# Refining a minibinder against a Streptomyces barstar domain protein

A tryptophan, followed directly by an aspartate, marks the binding site on this target, a barstar (barnase inhibitor) domain-containing protein from Streptomyces. The binder is an 80-residue minibinder. Every structure and every judgment about binding here is computed rather than measured.

Target sequence: MPGDSLAALLAGTTPPGLYRWTPPTPAELAGLPGRAARAGRHAAVLDAAGVTGKAAFLARCAAALGLPAWFGHNWDALHDCLTDLSWWEAPRGRLIAVAGWPGLCRRDPGTAAGAAGVFEDAVAHWHGRPGPLTVLLTADPPAHEPRGEGEGGRGQDPGDPT

Starting binder: GHVRFRSREAAQRALKRIAYYILMLMELYPEKYPREFYYDGVGTLQYVKDGKLSTFTIRGDTIYVESDDPEALELVRHNQ

Predicted complex (target, then binder):
């Protein structure tokens, strides 16, 4: 992810995409939905901590993203929901932060790969359309002691999506 | 074996998910997943696992699986 990437994403200067992100603090992750709303965007935090298995991951998606009752709990159904998102009020765009992403990759690489593929296709679907989608594959924030914060780990996806 | 999808586009998305998964496994487990990999981006994927070649081919809305690996068909189903 480029430099100071959350501020740039919310301001519209970084293009929508699929990025890796390490929030500098737990408060920055927890505050993302409110901060996005103030910027005219909708953000959801999809917490994948402790998740193992496709079914459990899809259930977390349904809860965190407010997926409609017709969600069919498979990857194609998730694709349909992520290319719709009409139940979100998001005139300037949409964000999904997938918390606990590195842990999911270690515990269940098959589910992580499936999810990443669906996210990539959904981001591509919205390219050039109103209210585009960004997905942040999110690492745990570093633990901070009273010495102040570091700017988190590198946001380092040197290729922006498309 | 084979797995039918709701459309060719759904089968293509699933094949792409499988391709990315295999690329990740080649990084994590290079002894098990050697660098013998082919993906044309539209309808054909081949890789080797434990010395067994798997070939996935899209025809219509269906992924056909040619493999001696008994888990290859389930991999396609996992990616529906």
């Amino acid at each position: 992810m480029p430099g100071d990437s959350l501020a740039a994403l919310l301001a519209g200067t970084t293009p929508p995409g699929l990025y890796r992100w390490t929030p500098p603090t737990p408060a920055e992750l927890a505050g993302l939905p409110g901060r996005a709303a103030r910027a005219g965007r909708h953000a959801a935090v999809l917490d994948a901590a402790g998740v193992t298995g496709k079914a459990a991951f899809l259930a977390r998606c349904a809860a965190a993203l407010g997926l409609p009752a017709w969600f069919g709990h498979n990857w194609d159904a998730l694709h349909d929901c992520l290319t719709d998102l009409s139940w979100w009020e998001a005139p300037r765009g949409r964000l999904i932060a997938v918390a606990g992403w590195p842990g999911l990759c270690r515990r269940d690489p098959g589910t992580a790969a499936g999810a990443a593929g669906v996210f990539e296709d959904a981001v591509a679907h919205w390219h050039g359309r109103p209210g585009p989608l960004t997905v942040l594959l999110t690492a745990d924030p570093p633990a901070h002691e009273p010495r102040g914060e570091g700017e988190g780990g590198r946001g380092q996806d040197p290729g922006d999506p498309t | 074996g084979h797995v039918r999808f709701r459309s060719r586009e759904a089968a293509q998305r699933a094949l792409k998910r499988i391709a990315y998964y295999i690329l990740m496994l080649m990084e994590l487990y290079p002894e098990k997943y050697p660098r013998e990999f082919y993906y044309d981006g539209v309808g054909t994927l081949q890789y080797v696992k434990d010395g067994k070649l798997s070939t996935f081919t899209i025809r219509g809305d269906t992924i056909y699986v040619e493999s001696d690996d008994p888990e290859a068909l389930e991999l396609v189903r996992h990616n529906q």

The tryptophan is target W75, and its neighbour is D76. In the starting model, the binder's first helix sets R17 against W75, G114, G117 and V118, while both R13 and R17 form salt bridges with D76. Binder K16 pairs with target E120 and D121, and binder Y21 and M24 cover the patch around P109 and A113. From a loop, binder R6 reaches target D80. At the end of the binder chain, H78 and Q80 hydrogen-bond to target K54 and W75 through backbone atoms.

Each round makes one or two replacements in the running best, beginning with this design.

## Round 1: H78F

If H78F is made, binding to the target is predicted to improve greatly. Position 78 lies in the binder's second helix, where histidine rests against target K54 and G110 and makes backbone hydrogen bonds to K54 and W75. Phenylalanine keeps all of this and also reaches T111. Nearby, binder Q80 trades its backbone bond to K54 for one to D76.

A larger, nonpolar ring plausibly fits better against a glycine, a threonine and the hydrocarbon stem of a lysine, and it has no polar atoms to pull away from water. H78F is carried forward.

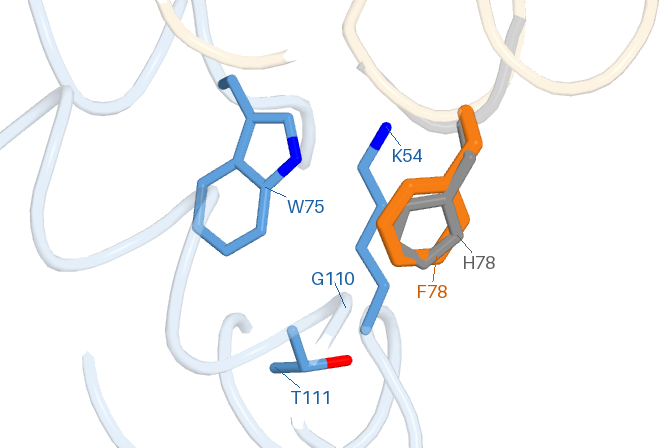
H78F with target K54, W75, G110 and T111, showing the old side chain in gray, the new one in orange and target residues in blue. Dashes in these pictures mark polar contacts in a single prediction; a bond that most other predictions lack is treated as absent in the text.

## Round 2: Q80M

Change: Q80M. Predicted effect on the binder's hold: looser. The binder's last residue, a glutamine, bonds backbone to backbone with target W75 and D76. Methionine keeps the W75 bond and exchanges the other for one to K54. Since these are all backbone contacts, they say little about why the polar side chain is preferred. Q80 stays.

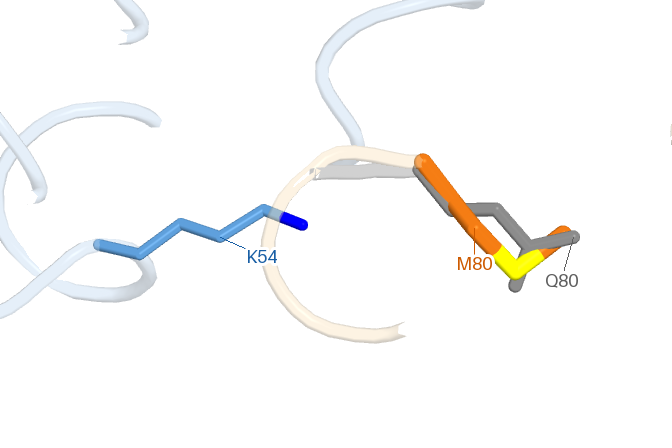
Q80M with target K54.

## Round 3: R6K+K16Y

The R6K+K16Y change seems to hurt predicted binding. In the binder's loop, lysine 6 preserves arginine's salt bridge with target D80 and adds one with D76. On the first helix, tyrosine 16 gives up salt bridges with E120 and D121 for a hydrogen bond to E120 and contact with G117. Binder Y20 also meets target A113.

Removing a positive charge beside two acids is a plausible cost, but the two replacements cannot be judged separately. Neither is kept.

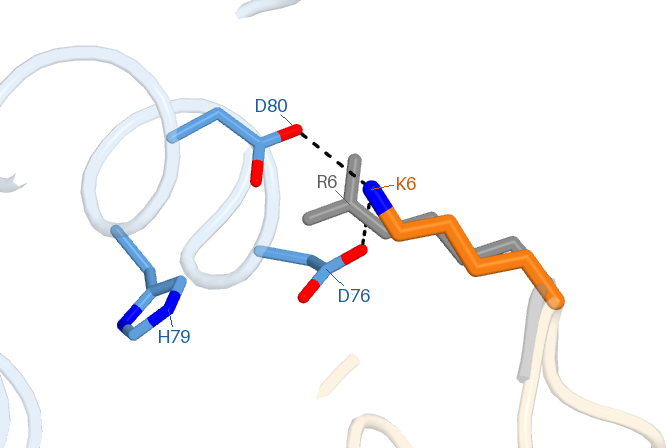
R6K with target D76, H79 and D80.

## Round 4: F5Q

Taken alone, F5Q is expected to bind much less tightly than the running best. Binder F5, in a loop, only grazes target D76, and glutamine makes no lasting contact. Elsewhere, binder Y21 leaves A113 and Q80 loses its backbone bond to D76. The phenylalanine may support the binder's own fold, an inference that the interface contacts cannot confirm. F5 remains.

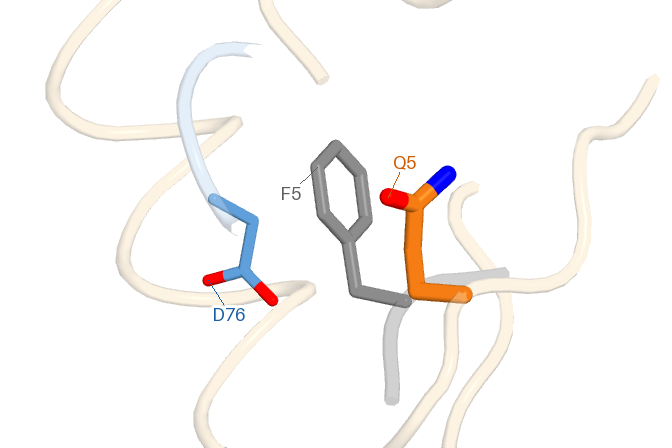
F5Q with target D76.

## Round 5: Y20F+N79D

With Y20F+N79D, modelled binding is badly compromised. On the first helix, Y20 just brushes target E120, whereas phenylalanine lies against A113, A116, G117 and E120. On the second, N79 skims W75 and G114, whereas aspartate makes a backbone bond to K54.

Binder K16 gains contact with D121, but R17 loses V118, and F78 loses both its packing against K54 and its bond to W75. New contacts can come at the expense of established ones, and a negative charge may suit this acidic site poorly. Either replacement could be responsible, and both are dropped.

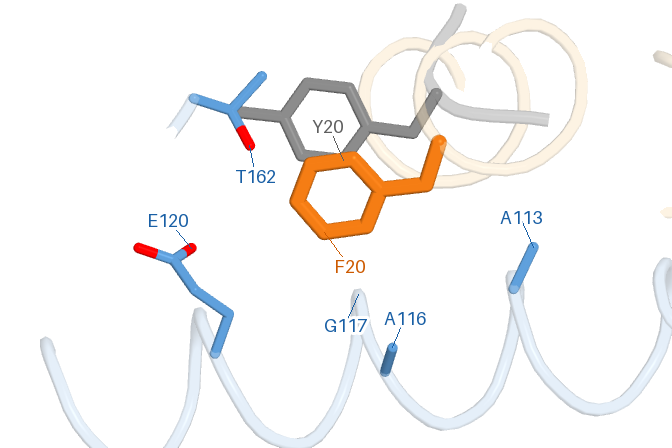
Y20F with target A113, A116, G117 and E120.

## Round 6: Q80G

The replacement is Q80G, and the computed hold is far looser. Glycine retains the terminal backbone bonds to target W75 and D76, yet the binder shifts position. Its R17 leaves G114 and its Y21 leaves P109 and A113, while M24 picks up G110. Glycine's flexibility may unsettle the end of the chain, although methionine's poor showing suggests that glutamine offers more than simply having a side chain. The running best stands.

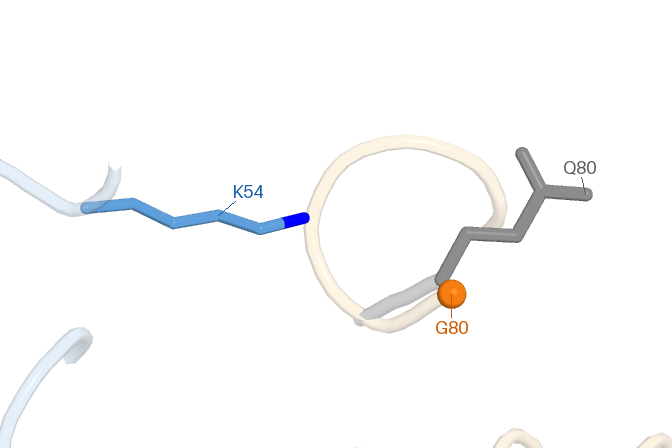
Q80G with target K54.

## Round 7: R6V+N79S

R6V+N79S appears to do considerable harm to predicted binding. Valine is short and uncharged, and it loses the loop arginine's contacts with target D76 and D80. Serine 79, like asparagine, only skims W75. Binder R13 also loses its salt bridge with D76, and F78 parts from T111. Both pairs that alter N79 have fared badly, but neither isolates that position. This pair is discarded.

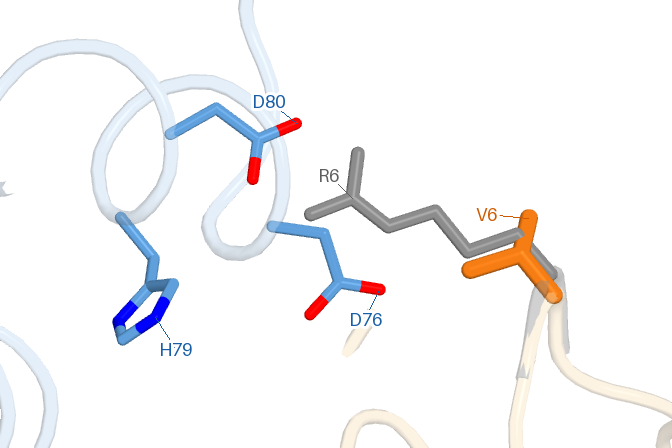
R6V with target D76, H79 and D80.

## Round 8: F78R

On its own, F78R is predicted to bind far less tightly than the running best. Arginine keeps the backbone bond to target K54 but loses the one to W75, along with the ring's packing against K54, G110 and T111. Binder Q80 switches from D76 to K54. Together with round 1, this suggests that the spot prefers a nonpolar ring, and a positive charge beside K54 may add repulsion. F78 is retained.

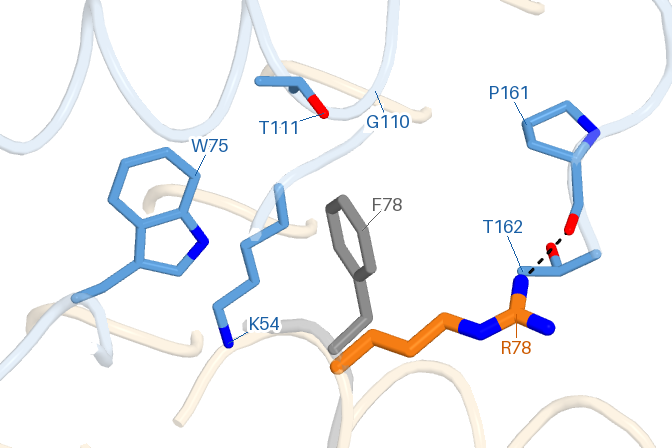
F78R with target K54, W75, G110 and T111.

## Round 9: R13S

If R13S is made, binding is expected to suffer severely. From the first helix, R13 forms a salt bridge with target D76 and lies against H79 and D121. With serine, the binder cannot be placed reliably, so there are no new contacts to interpret. Losing both reach and charge is a likely cause. R13 stays.

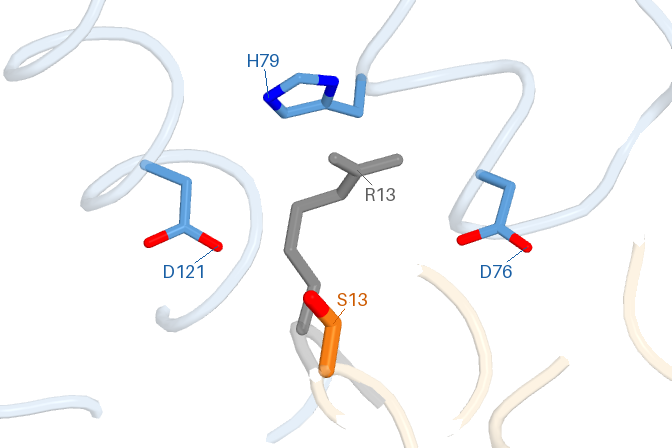
R13S with target D76, H79 and D121.

## Round 10: R13M

Change: R13M. Modelled effect on the hold: much looser. Methionine is long enough to keep the contacts with target H79 and D121, but it cannot form a salt bridge with D76. Since a short polar residue and a long nonpolar one both do poorly, arginine's charged head probably matters in these acidic surroundings. The running best is unchanged.

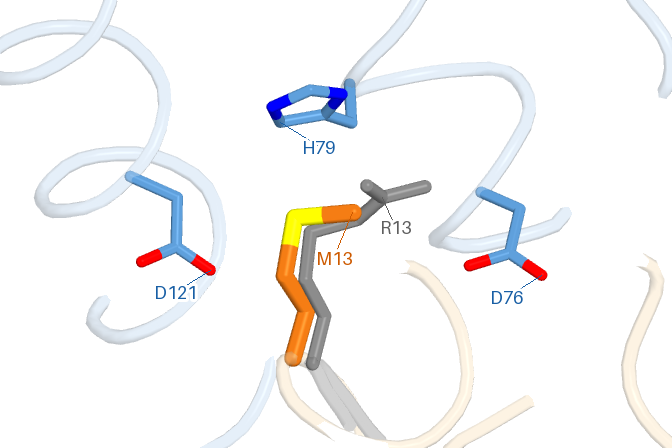
R13M with target D76, H79 and D121.

## Round 11: R6S

The R6S change seems to weaken computed binding. Serine offers a hydrogen bond to target D76 in place of arginine's packing there and its salt bridge with D80. A small polar residue apparently supplies less in this loop, though the comparison cannot tell whether size or charge is missed. Serine is not adopted.

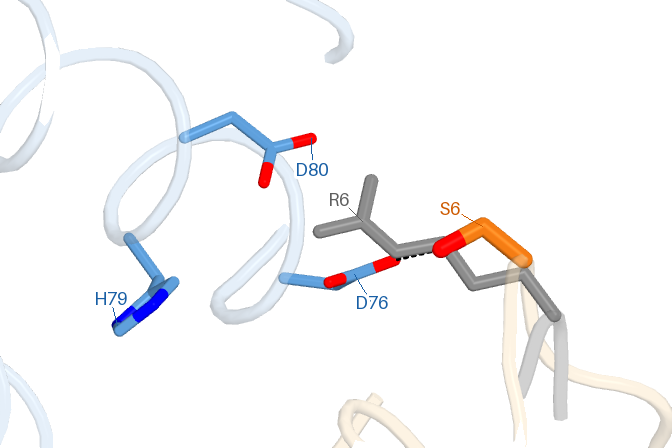
R6S with target D76, H79 and D80.

## Round 12: A19S

Taken alone, A19S is predicted to bind more tightly than the running best. Neither alanine nor serine at this first-helix position makes steady contact with the target. The only difference at the interface is that binder Q80 moves a backbone bond from D76 to K54. That switch also accompanies the losses in rounds 2 and 8, so the contacts do not explain the gain. A19S joins H78F in the running best.

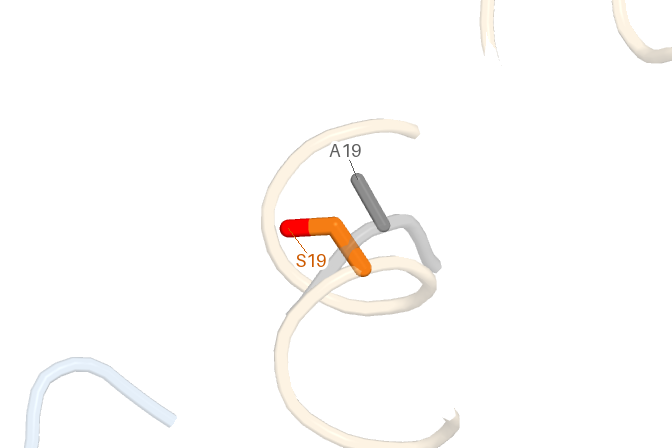
A19S, with no target residue close enough to draw.

## Round 13: L73A

With L73A, predicted binding is essentially untouched. Position 73 is on the binder's second helix, and neither leucine nor alanine engages the target. The model tolerates the smaller side chain without benefiting from it, so L73 stays.

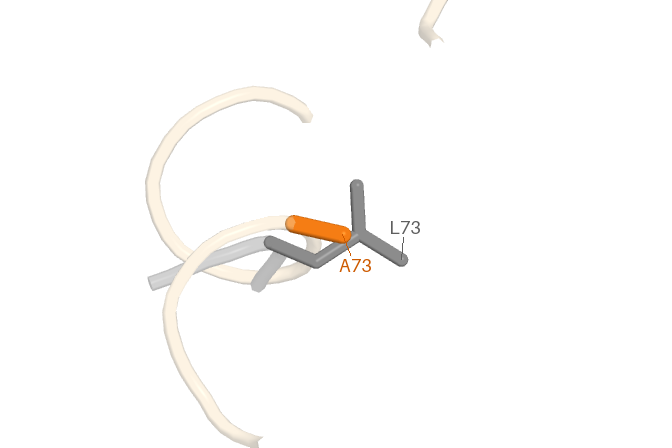
L73A, with no target residue close enough to draw.

## Round 14: R6F+A10N

The replacements are R6F+A10N, and the predicted hold is tighter. Phenylalanine 6 gives up the loop's salt bridge with target D80 and has no lasting target contact. On the first helix, asparagine 10 settles against D76, which alanine hardly reaches. Binder R13 loses its salt bridge with D76.

Neither bridge, then, is indispensable in this setting. The gain might come from the new contact or from the ring steadying the binder's loop, and neither replacement can take sole credit. Both are carried forward.

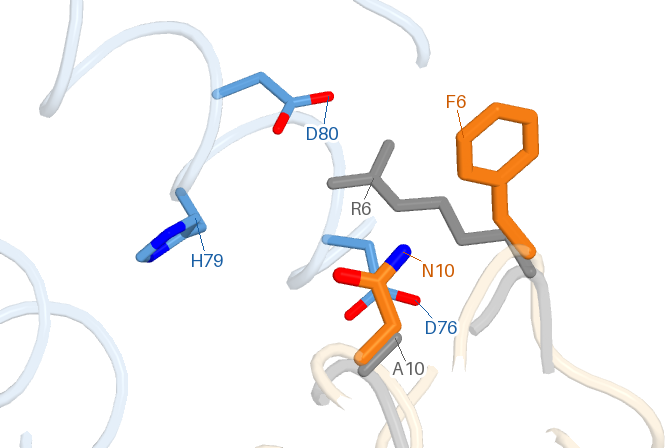
R6F+A10N with target D76, H79 and D80.

## Round 15: R17H

R17H appears to damage modelled binding severely. The first-helix arginine lies across target W75, G114 and V118 and pairs with D76, while histidine holds none of these. The binder shifts, separating its R13 from D121, Y20 from E120 and L28 from P109. Arginine probably suits this spot because it can both lie along a tryptophan and deliver a charge to the adjacent acid. Histidine is shorter and mostly neutral. R17 is kept.

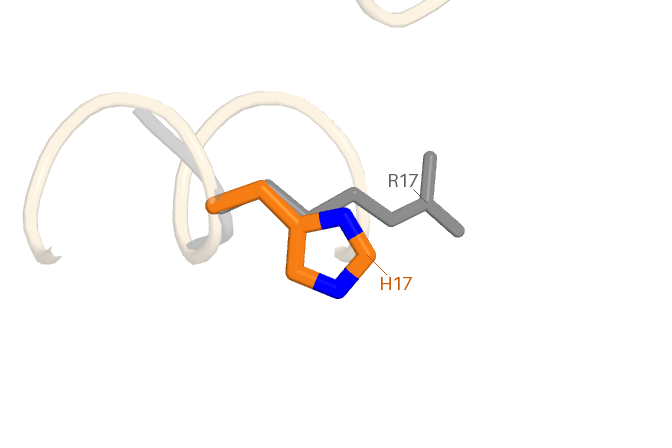
R17H, with the old binder laid onto the new pose and no target residue close enough to draw.

## Round 16: N10M

By itself, N10M is expected to bind about as tightly as the running best. Methionine rests against target D76 as asparagine does. Binder R13 regains its salt bridge with D76 and L25 meets P109, yet these additions bring no clear advantage. Position 10 does not seem to require asparagine's amide, but with nothing gained, N10 remains.

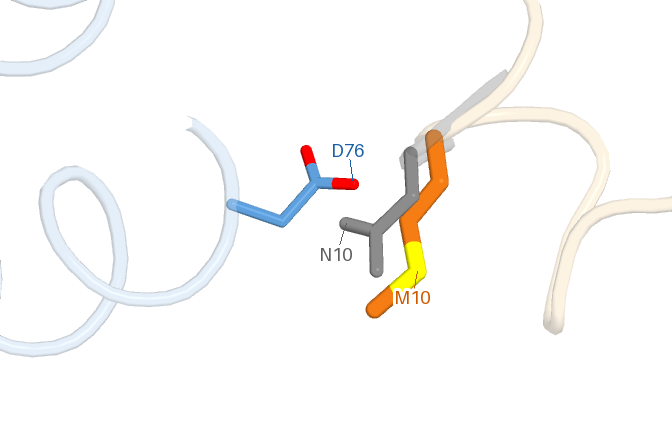
N10M with target D76.

## The final design

The overall best is H78F+A19S+R6F+A10N. It is predicted to bind far better than the starting design, and its interface is modelled with confidence.

Final binder: GHVRFFSRENAQRALKRISYYILMLMELYPEKYPREFYYDGVGTLQYVKDGKLSTFTIRGDTIYVESDDPEALELVRFNQ

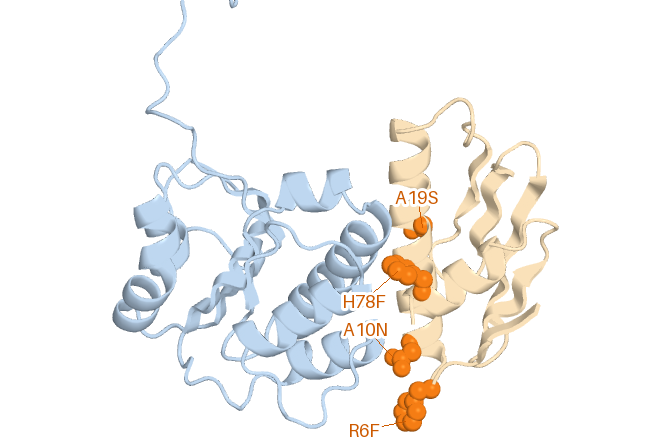
The final complex, with the target in pale blue, the binder in pale orange and the side chains that differ from the start as orange spheres.

## What this target wants from a binder

The predictions favor long, positively charged side chains on the binder's first helix: arginine at 17 against target W75 and D76, and arginine at 13 against H79 and D121. Lysine at 16 complements E120 and D121, although it is never tested alone. Further along the helix, binder Y20 lies on A113 and G117 and hydrogen-bonds to E120, while Y21, M24 and L28 cover the area around P109 with aromatic and nonpolar side chains.

At binder position 78, the predictions favor a nonpolar aromatic ring against target K54, G110 and T111, followed by the original N79 and Q80. They also favor F5, S19 and the F6 and N10 pair, of which only N10 steadily touches the target.

They disfavor replacing either helix arginine with a shorter or neutral residue, putting arginine at 78 or glutamine at 5, and ending the chain in glycine or methionine. Extra contacts alone are a poor guide, because a design can gain several and still be predicted to bind no better.